# Reading a minibinder's interface with SoxX

An arginine sits in a target loop with an aspartate right beside it, presenting opposite charges side by side. The target is the sulfur oxidation c-type cytochrome SoxX from Gammaproteobacteria, and our designs are variants of a 65-residue helical minibinder.

Target sequence: MKTIISLIFLLPLSCSAPMQTPTSAIKQAENPGKQITFSRDKGNCLACHEIEDGESPGNIGPALKNLPSRFNNKKQLRDQIWDATRFNPETSMPPFGKNKIISEIEIDQVVDYLWGIK

Starting binder: ELRNFLRHRYLHLRVLRKFRAGVAAAGGGLSEEERREAREFERWAERQARGMARRLRRILAAMAQ

This is the structural model for those sequences.
């Protein structure tokens, strides 16, 4: 019963093909590090850091801008995000990498994004 | 101040839940190093919880003035 009907006249599913609104979803896909940085379920960095384009930022940590002036290289920034408690045992910044809060690839993407913001 | 605190508290609760879920999934199969790291994380989380409790009391006291 189910096999015969589906074949010939369902071709124009393309009429609903692009539910792709070109707005925030595409912009998020174009910069995956930004998506992870702002996601409440992943980086959630705005909770403590002022970040360009971030609304209502927290202020417990320093503003995230001009990070190449604060870190010698991307690896040093990455190590901070991976386990900030290694450099300051009293920090409130979670060990995002050590405790697998986000993946290693996601940390790299965050680092790439943050390194380029002014 | 209160919104900042609530966002910060949410971050730490999520981190804690995610870590504890990973420990539970291991089902006692953790190495000694992994168990040591888990104890260190729990001590860190306890320090964060105490700090957040003190901060909340200061925020509420300031709002009462």

Every structure and outcome here comes from comparing computed predictions, and none is measured. Each candidate is built on, and compared with, the current lead, initially the starting binder.

## Candidate 1

Does N4→R/Y10→E improve predicted binding?

Result: Yes, greatly. The starting binder has no reliable placement, whereas this one settles onto SoxX. On binder helix 1, E10 forms a salt bridge with target R40, while R4 only grazes target P57 and N59. The charge pair is a tempting explanation, but we cannot separate the two changes. Both enter the current lead.

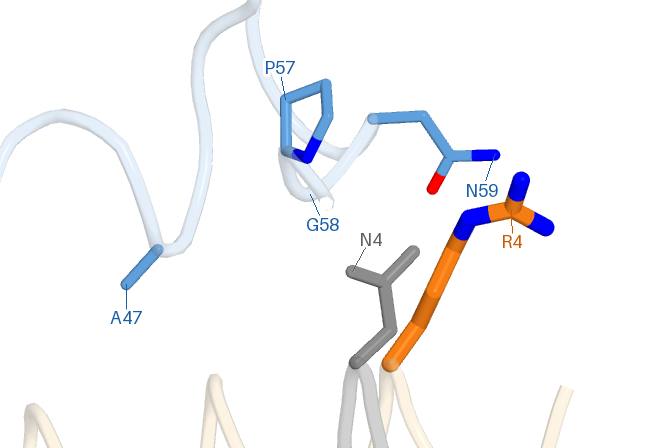
N4→R near target P57, G58 and N59, with the old side chain gray, the new one orange and target residues blue. Each close-up shows one of several predicted models, with close polar atoms joined by dashes; the description keeps to bonds found in a majority of the models.

## Candidate 2

Plainly, does L11→F/F41→L help or harm?

Result: It harms predicted binding severely. In the current lead, L11 on helix 1 nestles against target N44, A47 and P94, and F41 on helix 2 rests on target P95 and N99. The variant cannot be placed reliably. Both replacements are hydrophobic, which suggests that shape matters at one or both positions.

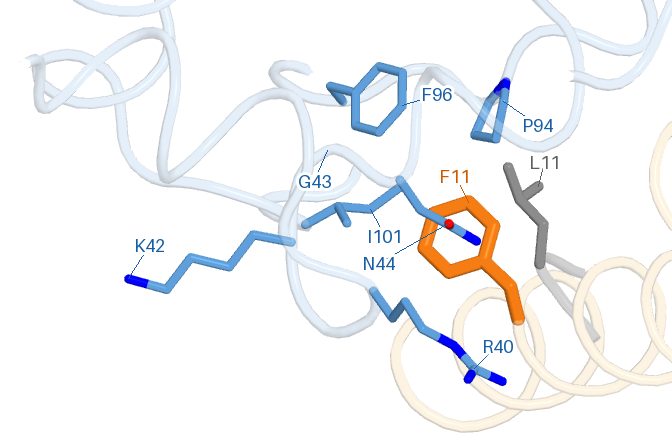
L11→F among target R40, N44, P94 and I101.

## Candidate 3

Should R4→G/L11→F/R14→P count as a gain-of-binding variant?

Result: No, the predicted loss is large. No dependable complex emerges. Binder R14 ordinarily lies against target R40 and pairs with target D41. Proline removes that charge and a backbone hydrogen-bond donor, while glycine tends to loosen helices. Helix 1 may be destabilized, though L11→F is again a suspect.

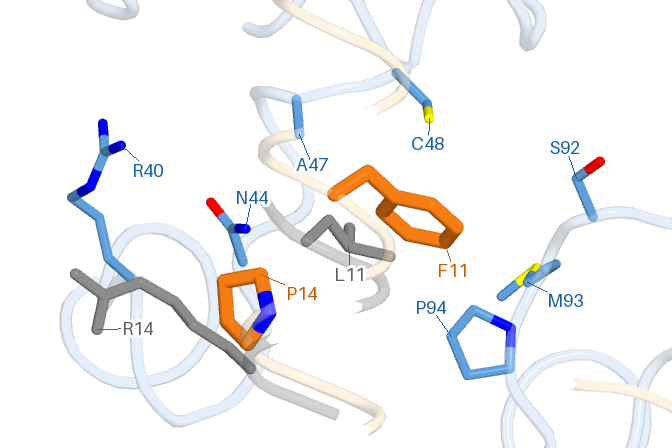
L11→F/R14→P near target R40, N44, A47 and P94.

## Candidate 4

Does V15→S/F41→W improve binding to the target?

Result: No, modelled binding is far worse. The current lead's V15, on helix 1, touches target P94 and I101, nonpolar neighbors that probably suit serine poorly. Tryptophan may also be too bulky where binder F41 meets target P95 and N99. The variant's placement is uncertain, so both explanations are inferences.

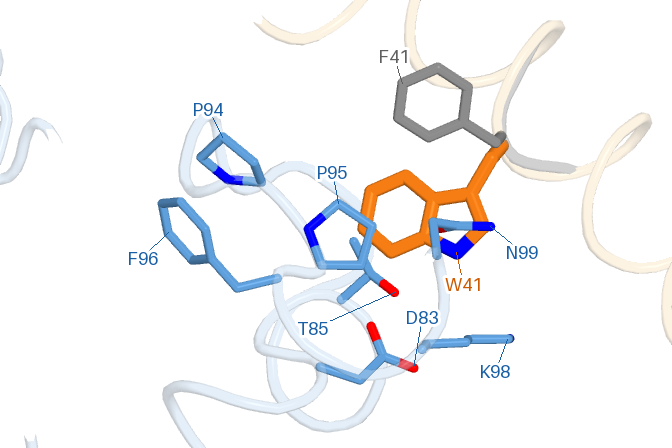
F41→W laid onto the current lead's pose, near target P94, P95 and N99.

## Candidate 5

Is H8→T/R14→M a help or a harm?

Result: A harm, as predicted binding falls. On helix 1, T8 keeps the histidine's contact with target I60 and adds a hydrogen bond to the backbone of target A47. Binder M14 touches target D41 but cannot form arginine's salt bridge. Elsewhere, binder H12 and W44 lose target S92 and M93, respectively. The new bond apparently fails to repay these losses, and the current lead stays.

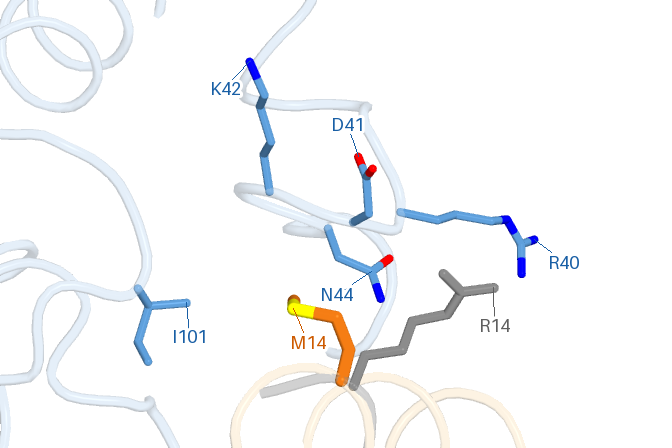
R14→M beside target R40 and D41.

## Candidate 6

Should we expect K18→I/F41→V/W44→I to gain binding?

Result: No, we expect a heavy loss. In the current lead, K18 on helix 1 hydrogen-bonds to the target backbone at D41 and I101. On helix 2, W44 spreads across target T85 and S92 through P95, and bonds to the backbone of target T91. The smaller, branched replacements cannot make side-chain hydrogen bonds, plausibly explaining why no convincing complex forms.

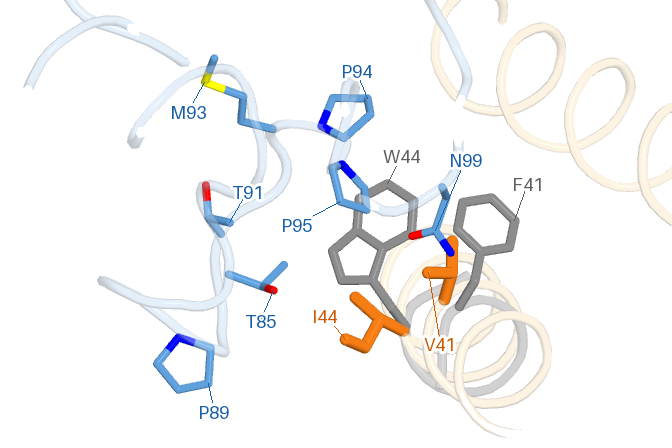
F41→V/W44→I laid onto the current lead's pose, near target T91, P94, P95 and N99.

## Candidate 7

Does R7→Y/H8→W strengthen binding?

Result: No, computed binding is much weaker. The current lead's R7 sits near the like charge of target R40, but also touches target L46 and A47 and bonds to the target backbone at E55 and S56. Binder H8 meets target I60. Two large adjacent rings may crowd this face of helix 1, though there is no trustworthy pose to check.

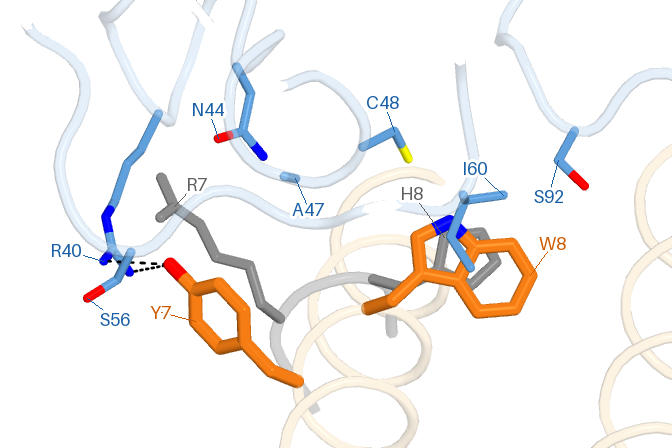
R7→Y/H8→W near target R40, A47, S56 and I60.

## Candidate 8

Put simply, does R7→M/E37→D/F41→M help or harm?

Result: It helps predicted binding. Binder M7 lies against target A47 and P57, giving up arginine's backbone bonds but perhaps easing repulsion from target R40. On helix 2, D37 keeps contact with target K98 and adds a backbone hydrogen bond to target N99, while M41 retains the phenylalanine's partners.

Elsewhere, binder R3 gains a bond to the backbone of target S56, although binder R14 nears the charge of target R40 and binder W44 loses target M93. The three changes share the credit and all pass into the current lead.

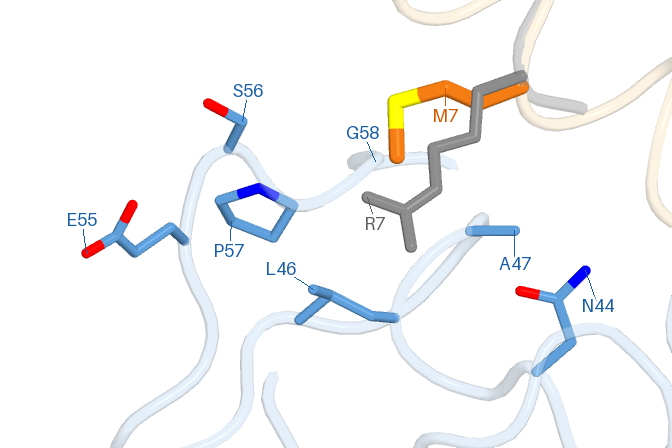
R7→M near target L46, A47, S56 and P57.

## Candidate 9

Is M7→D/E10→Y a gain-of-binding variant?

Result: No, it is predicted to bind far less well. Binder D7 takes over the salt bridge to target R40, keeps target A47 and makes a backbone hydrogen bond to target N44. Binder Y10 leans on target R40 and bonds to target D41. Yet the pose shifts, and binder R3 and R4 lose target S56 and N59, respectively, with R4 finding other partners. Attractive individual contacts need not add up to a better interface.

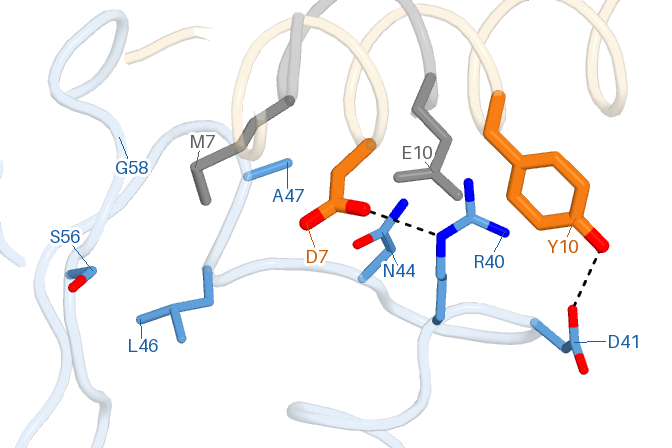
M7→D/E10→Y near target R40, D41, N44 and A47.

## Candidate 10

Does L11→P/R14→E/F19→W improve binding?

Result: No, the prediction is far worse, with no settled placement. All three changes fall on helix 1. Proline may distort it where L11 meets target N44, A47 and P94. Glutamate would face target D41 with a like charge, and tryptophan adds bulk where binder F19 touches target N99. Any of these could contribute.

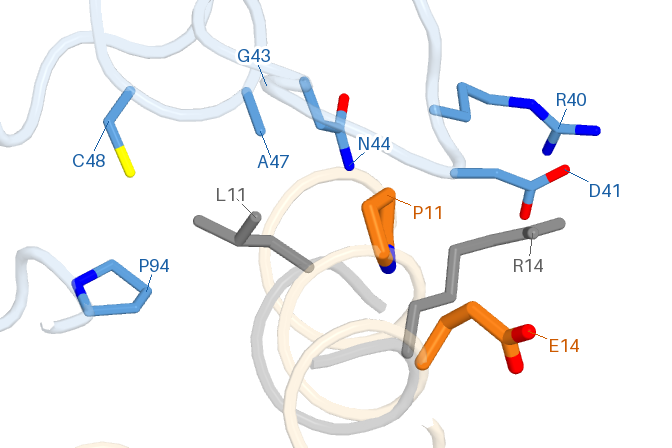
L11→P/R14→E laid onto the current lead's pose, near target D41, N44, A47 and P94.

## Candidate 11

Does M7→R/M41→Y work for or against the binder?

Result: Strongly against it, in the prediction. The binder adopts a different pose. Its R7 finds no lasting partner, where M7 touches target A47 and P57. Its Y41 leaves target P95 and N99 to contact target R70 and bond to its backbone. Since an earlier lead accommodates both R7 and F41, tyrosine's hydroxyl is a reasonable but unproven suspect.

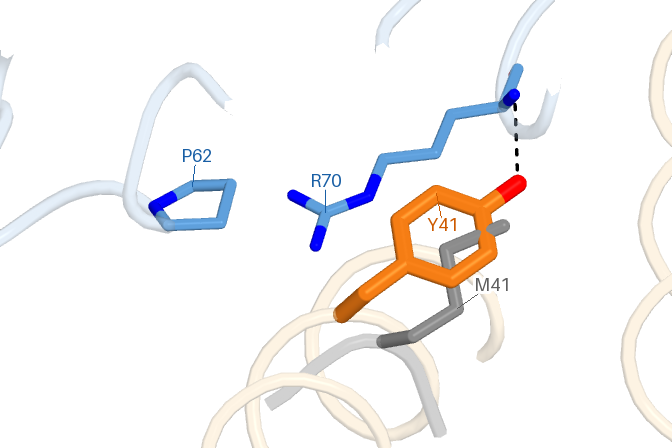
M41→Y near target P62 and R70, with the old binder laid onto the new pose.

## Candidate 12

Should R14→M/F19→V be considered a gain?

Result: No, predicted binding is about the same. Binder M14 again trades the salt bridge with target D41 for simple contact, and V19 only brushes target N99 and I101. Binder W44 regains target M93, while binder R47 loses its bond to the backbone of target P89. The salt bridge seems dispensable in this combination. Neither change is carried forward here.

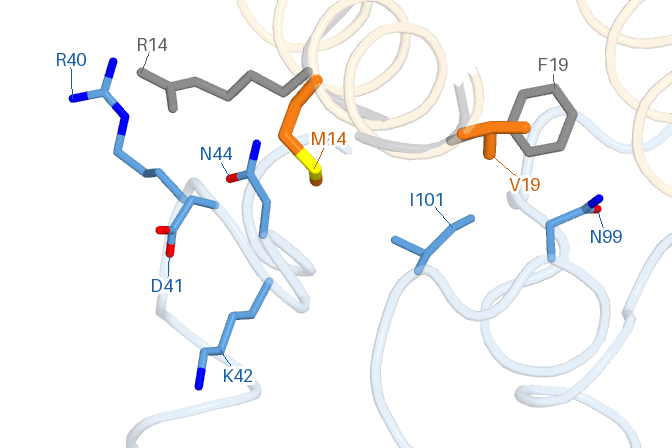
R14→M/F19→V near target R40, D41, N99 and I101.

## Candidate 13

Does R4→N/H12→Y/Q48→N make binding better?

Result: No, computed binding drops sharply. Binder N4 exchanges arginine's contacts with target G58 and N59 for a bond to the backbone of target P57. Binder position 12 has no consistent partner either way. On helix 2, the shorter N48 keeps target S92 but loses the backbone of target T91. Binder M7 and W44 also lose target P57 and T85, respectively. These scattered losses may accumulate, but do not clearly explain so large a fall.

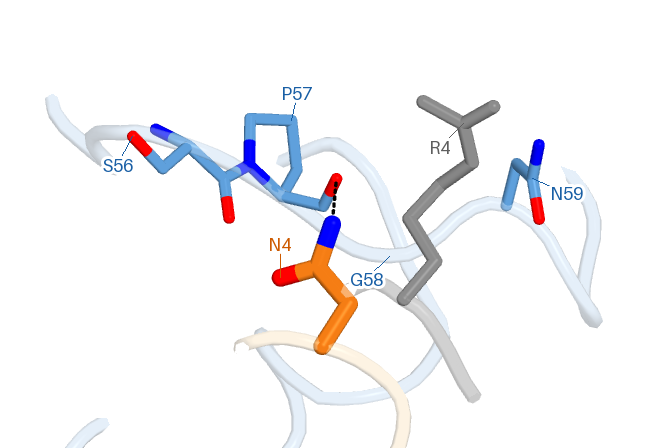
R4→N beside target P57, G58 and N59.

## Candidate 14

Plainly, does E10→A/E34→L help or harm?

Result: It does great harm to predicted binding. In the current lead, E10 pairs with target R40, and E34 on helix 2 pairs with target K100. With both carboxylates gone, the binder has no reliable placement. Charge pairing may help orient the helices, though we cannot say which loss matters more.

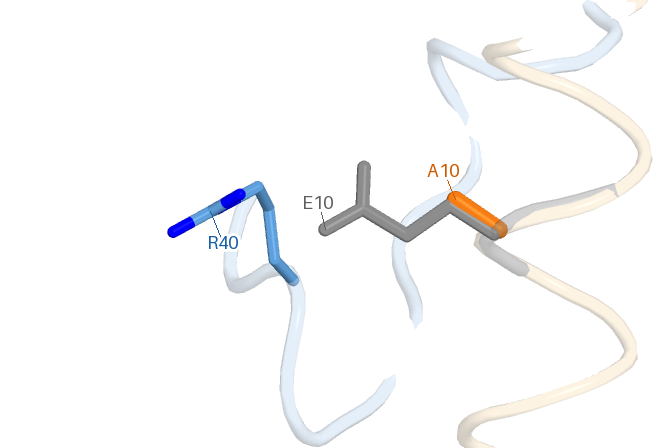
E10→A laid onto the current lead's pose, beside target R40.

## Candidate 15

Should F19→V/M41→F count as a gain-of-binding variant?

Result: Yes, it gains predicted binding. Binder V19 now sits against target I101 as well as N99, and the restored F41 meets target P95 and N99, as methionine does. An aromatic face often suits a proline ring, but valine's added contact could also contribute. Notice that the gain comes even though binder E10 loses its salt bridge with target R40. Both changes join the current lead.

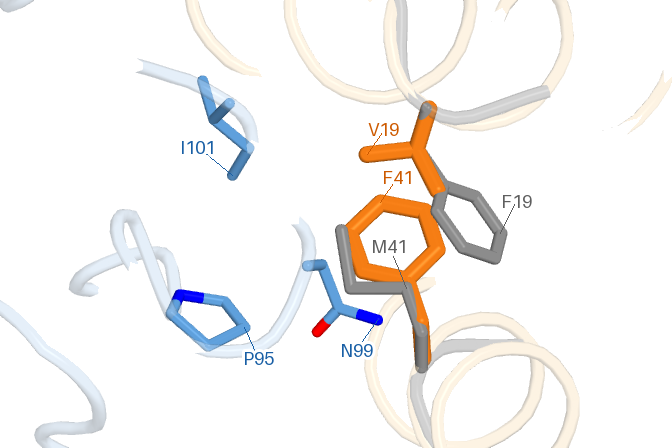
F19→V/M41→F near target P95, N99 and I101.

## Candidate 16

Does L11→P/K18→R/R47→P improve binding?

Result: No, modelled binding is far worse, and no credible pose remains. Each helix receives a proline, one replacing the well-packed L11 and one replacing R47, which only skims target P89. Helix disruption is a likely cause, although arginine may also fail to reproduce the bonds from binder K18 to the target backbone at D41 and I101.

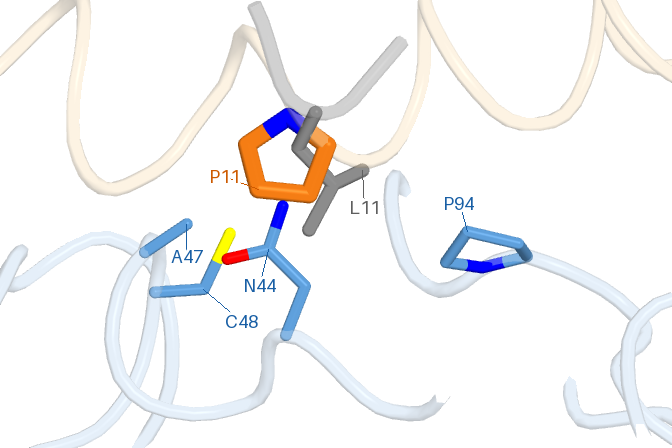
L11→P laid onto the current lead's pose, near target N44, A47 and P94.

## What does SoxX want from a binder?

The best design is candidate 15, predicted to bind far better than the start. It carries N4→R/R7→M/Y10→E/F19→V/E37→D.

Final sequence: ELRRFLMHRELHLRVLRKVRAGVAAAGGGLSEEERRDAREFERWAERQARGMARRLRRILAAMAQ

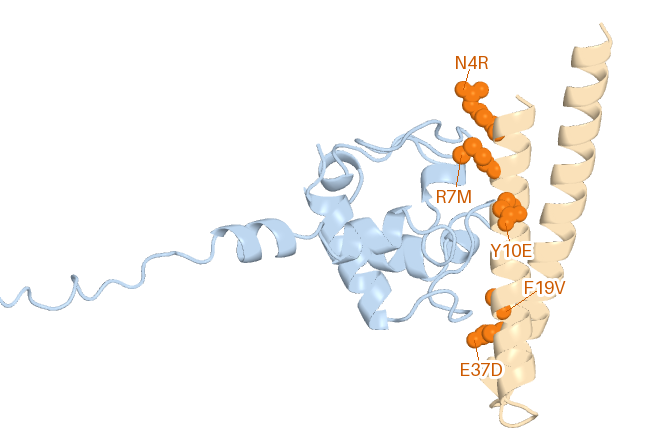
The final complex, with the target pale blue, the binder pale orange and side chains that differ from the start as orange spheres.

Every candidate combines changes, so preferences at single positions remain inferences. The predictions favor a nonpolar center: binder L11, V15, F41 and W44 around target P94 and P95, flanked by binder M7 against target A47 and P57, and binder V19 against target N99 and I101. Methionine is also tolerated at binder position 41.

Around that center, they favor side chains able to reach the target backbone with hydrogen bonds, as binder R3, H12, K18, W44 and Q48 do, along with binder R4 lying along target G58 and N59. Acidic binder residues E34, D37 and E40 complement target K98 and K100. Glutamate at binder position 10 belongs to every improved design, although its salt bridge does not persist, and binder R14 pairs with target D41 but appears replaceable in some settings.

The predictions disfavor combinations that put proline in the binder's helices, bring larger rings to positions 7, 8 and 11, shrink the central side chains, place tyrosine or tryptophan at 41, or remove the acids at 10 and 34 together.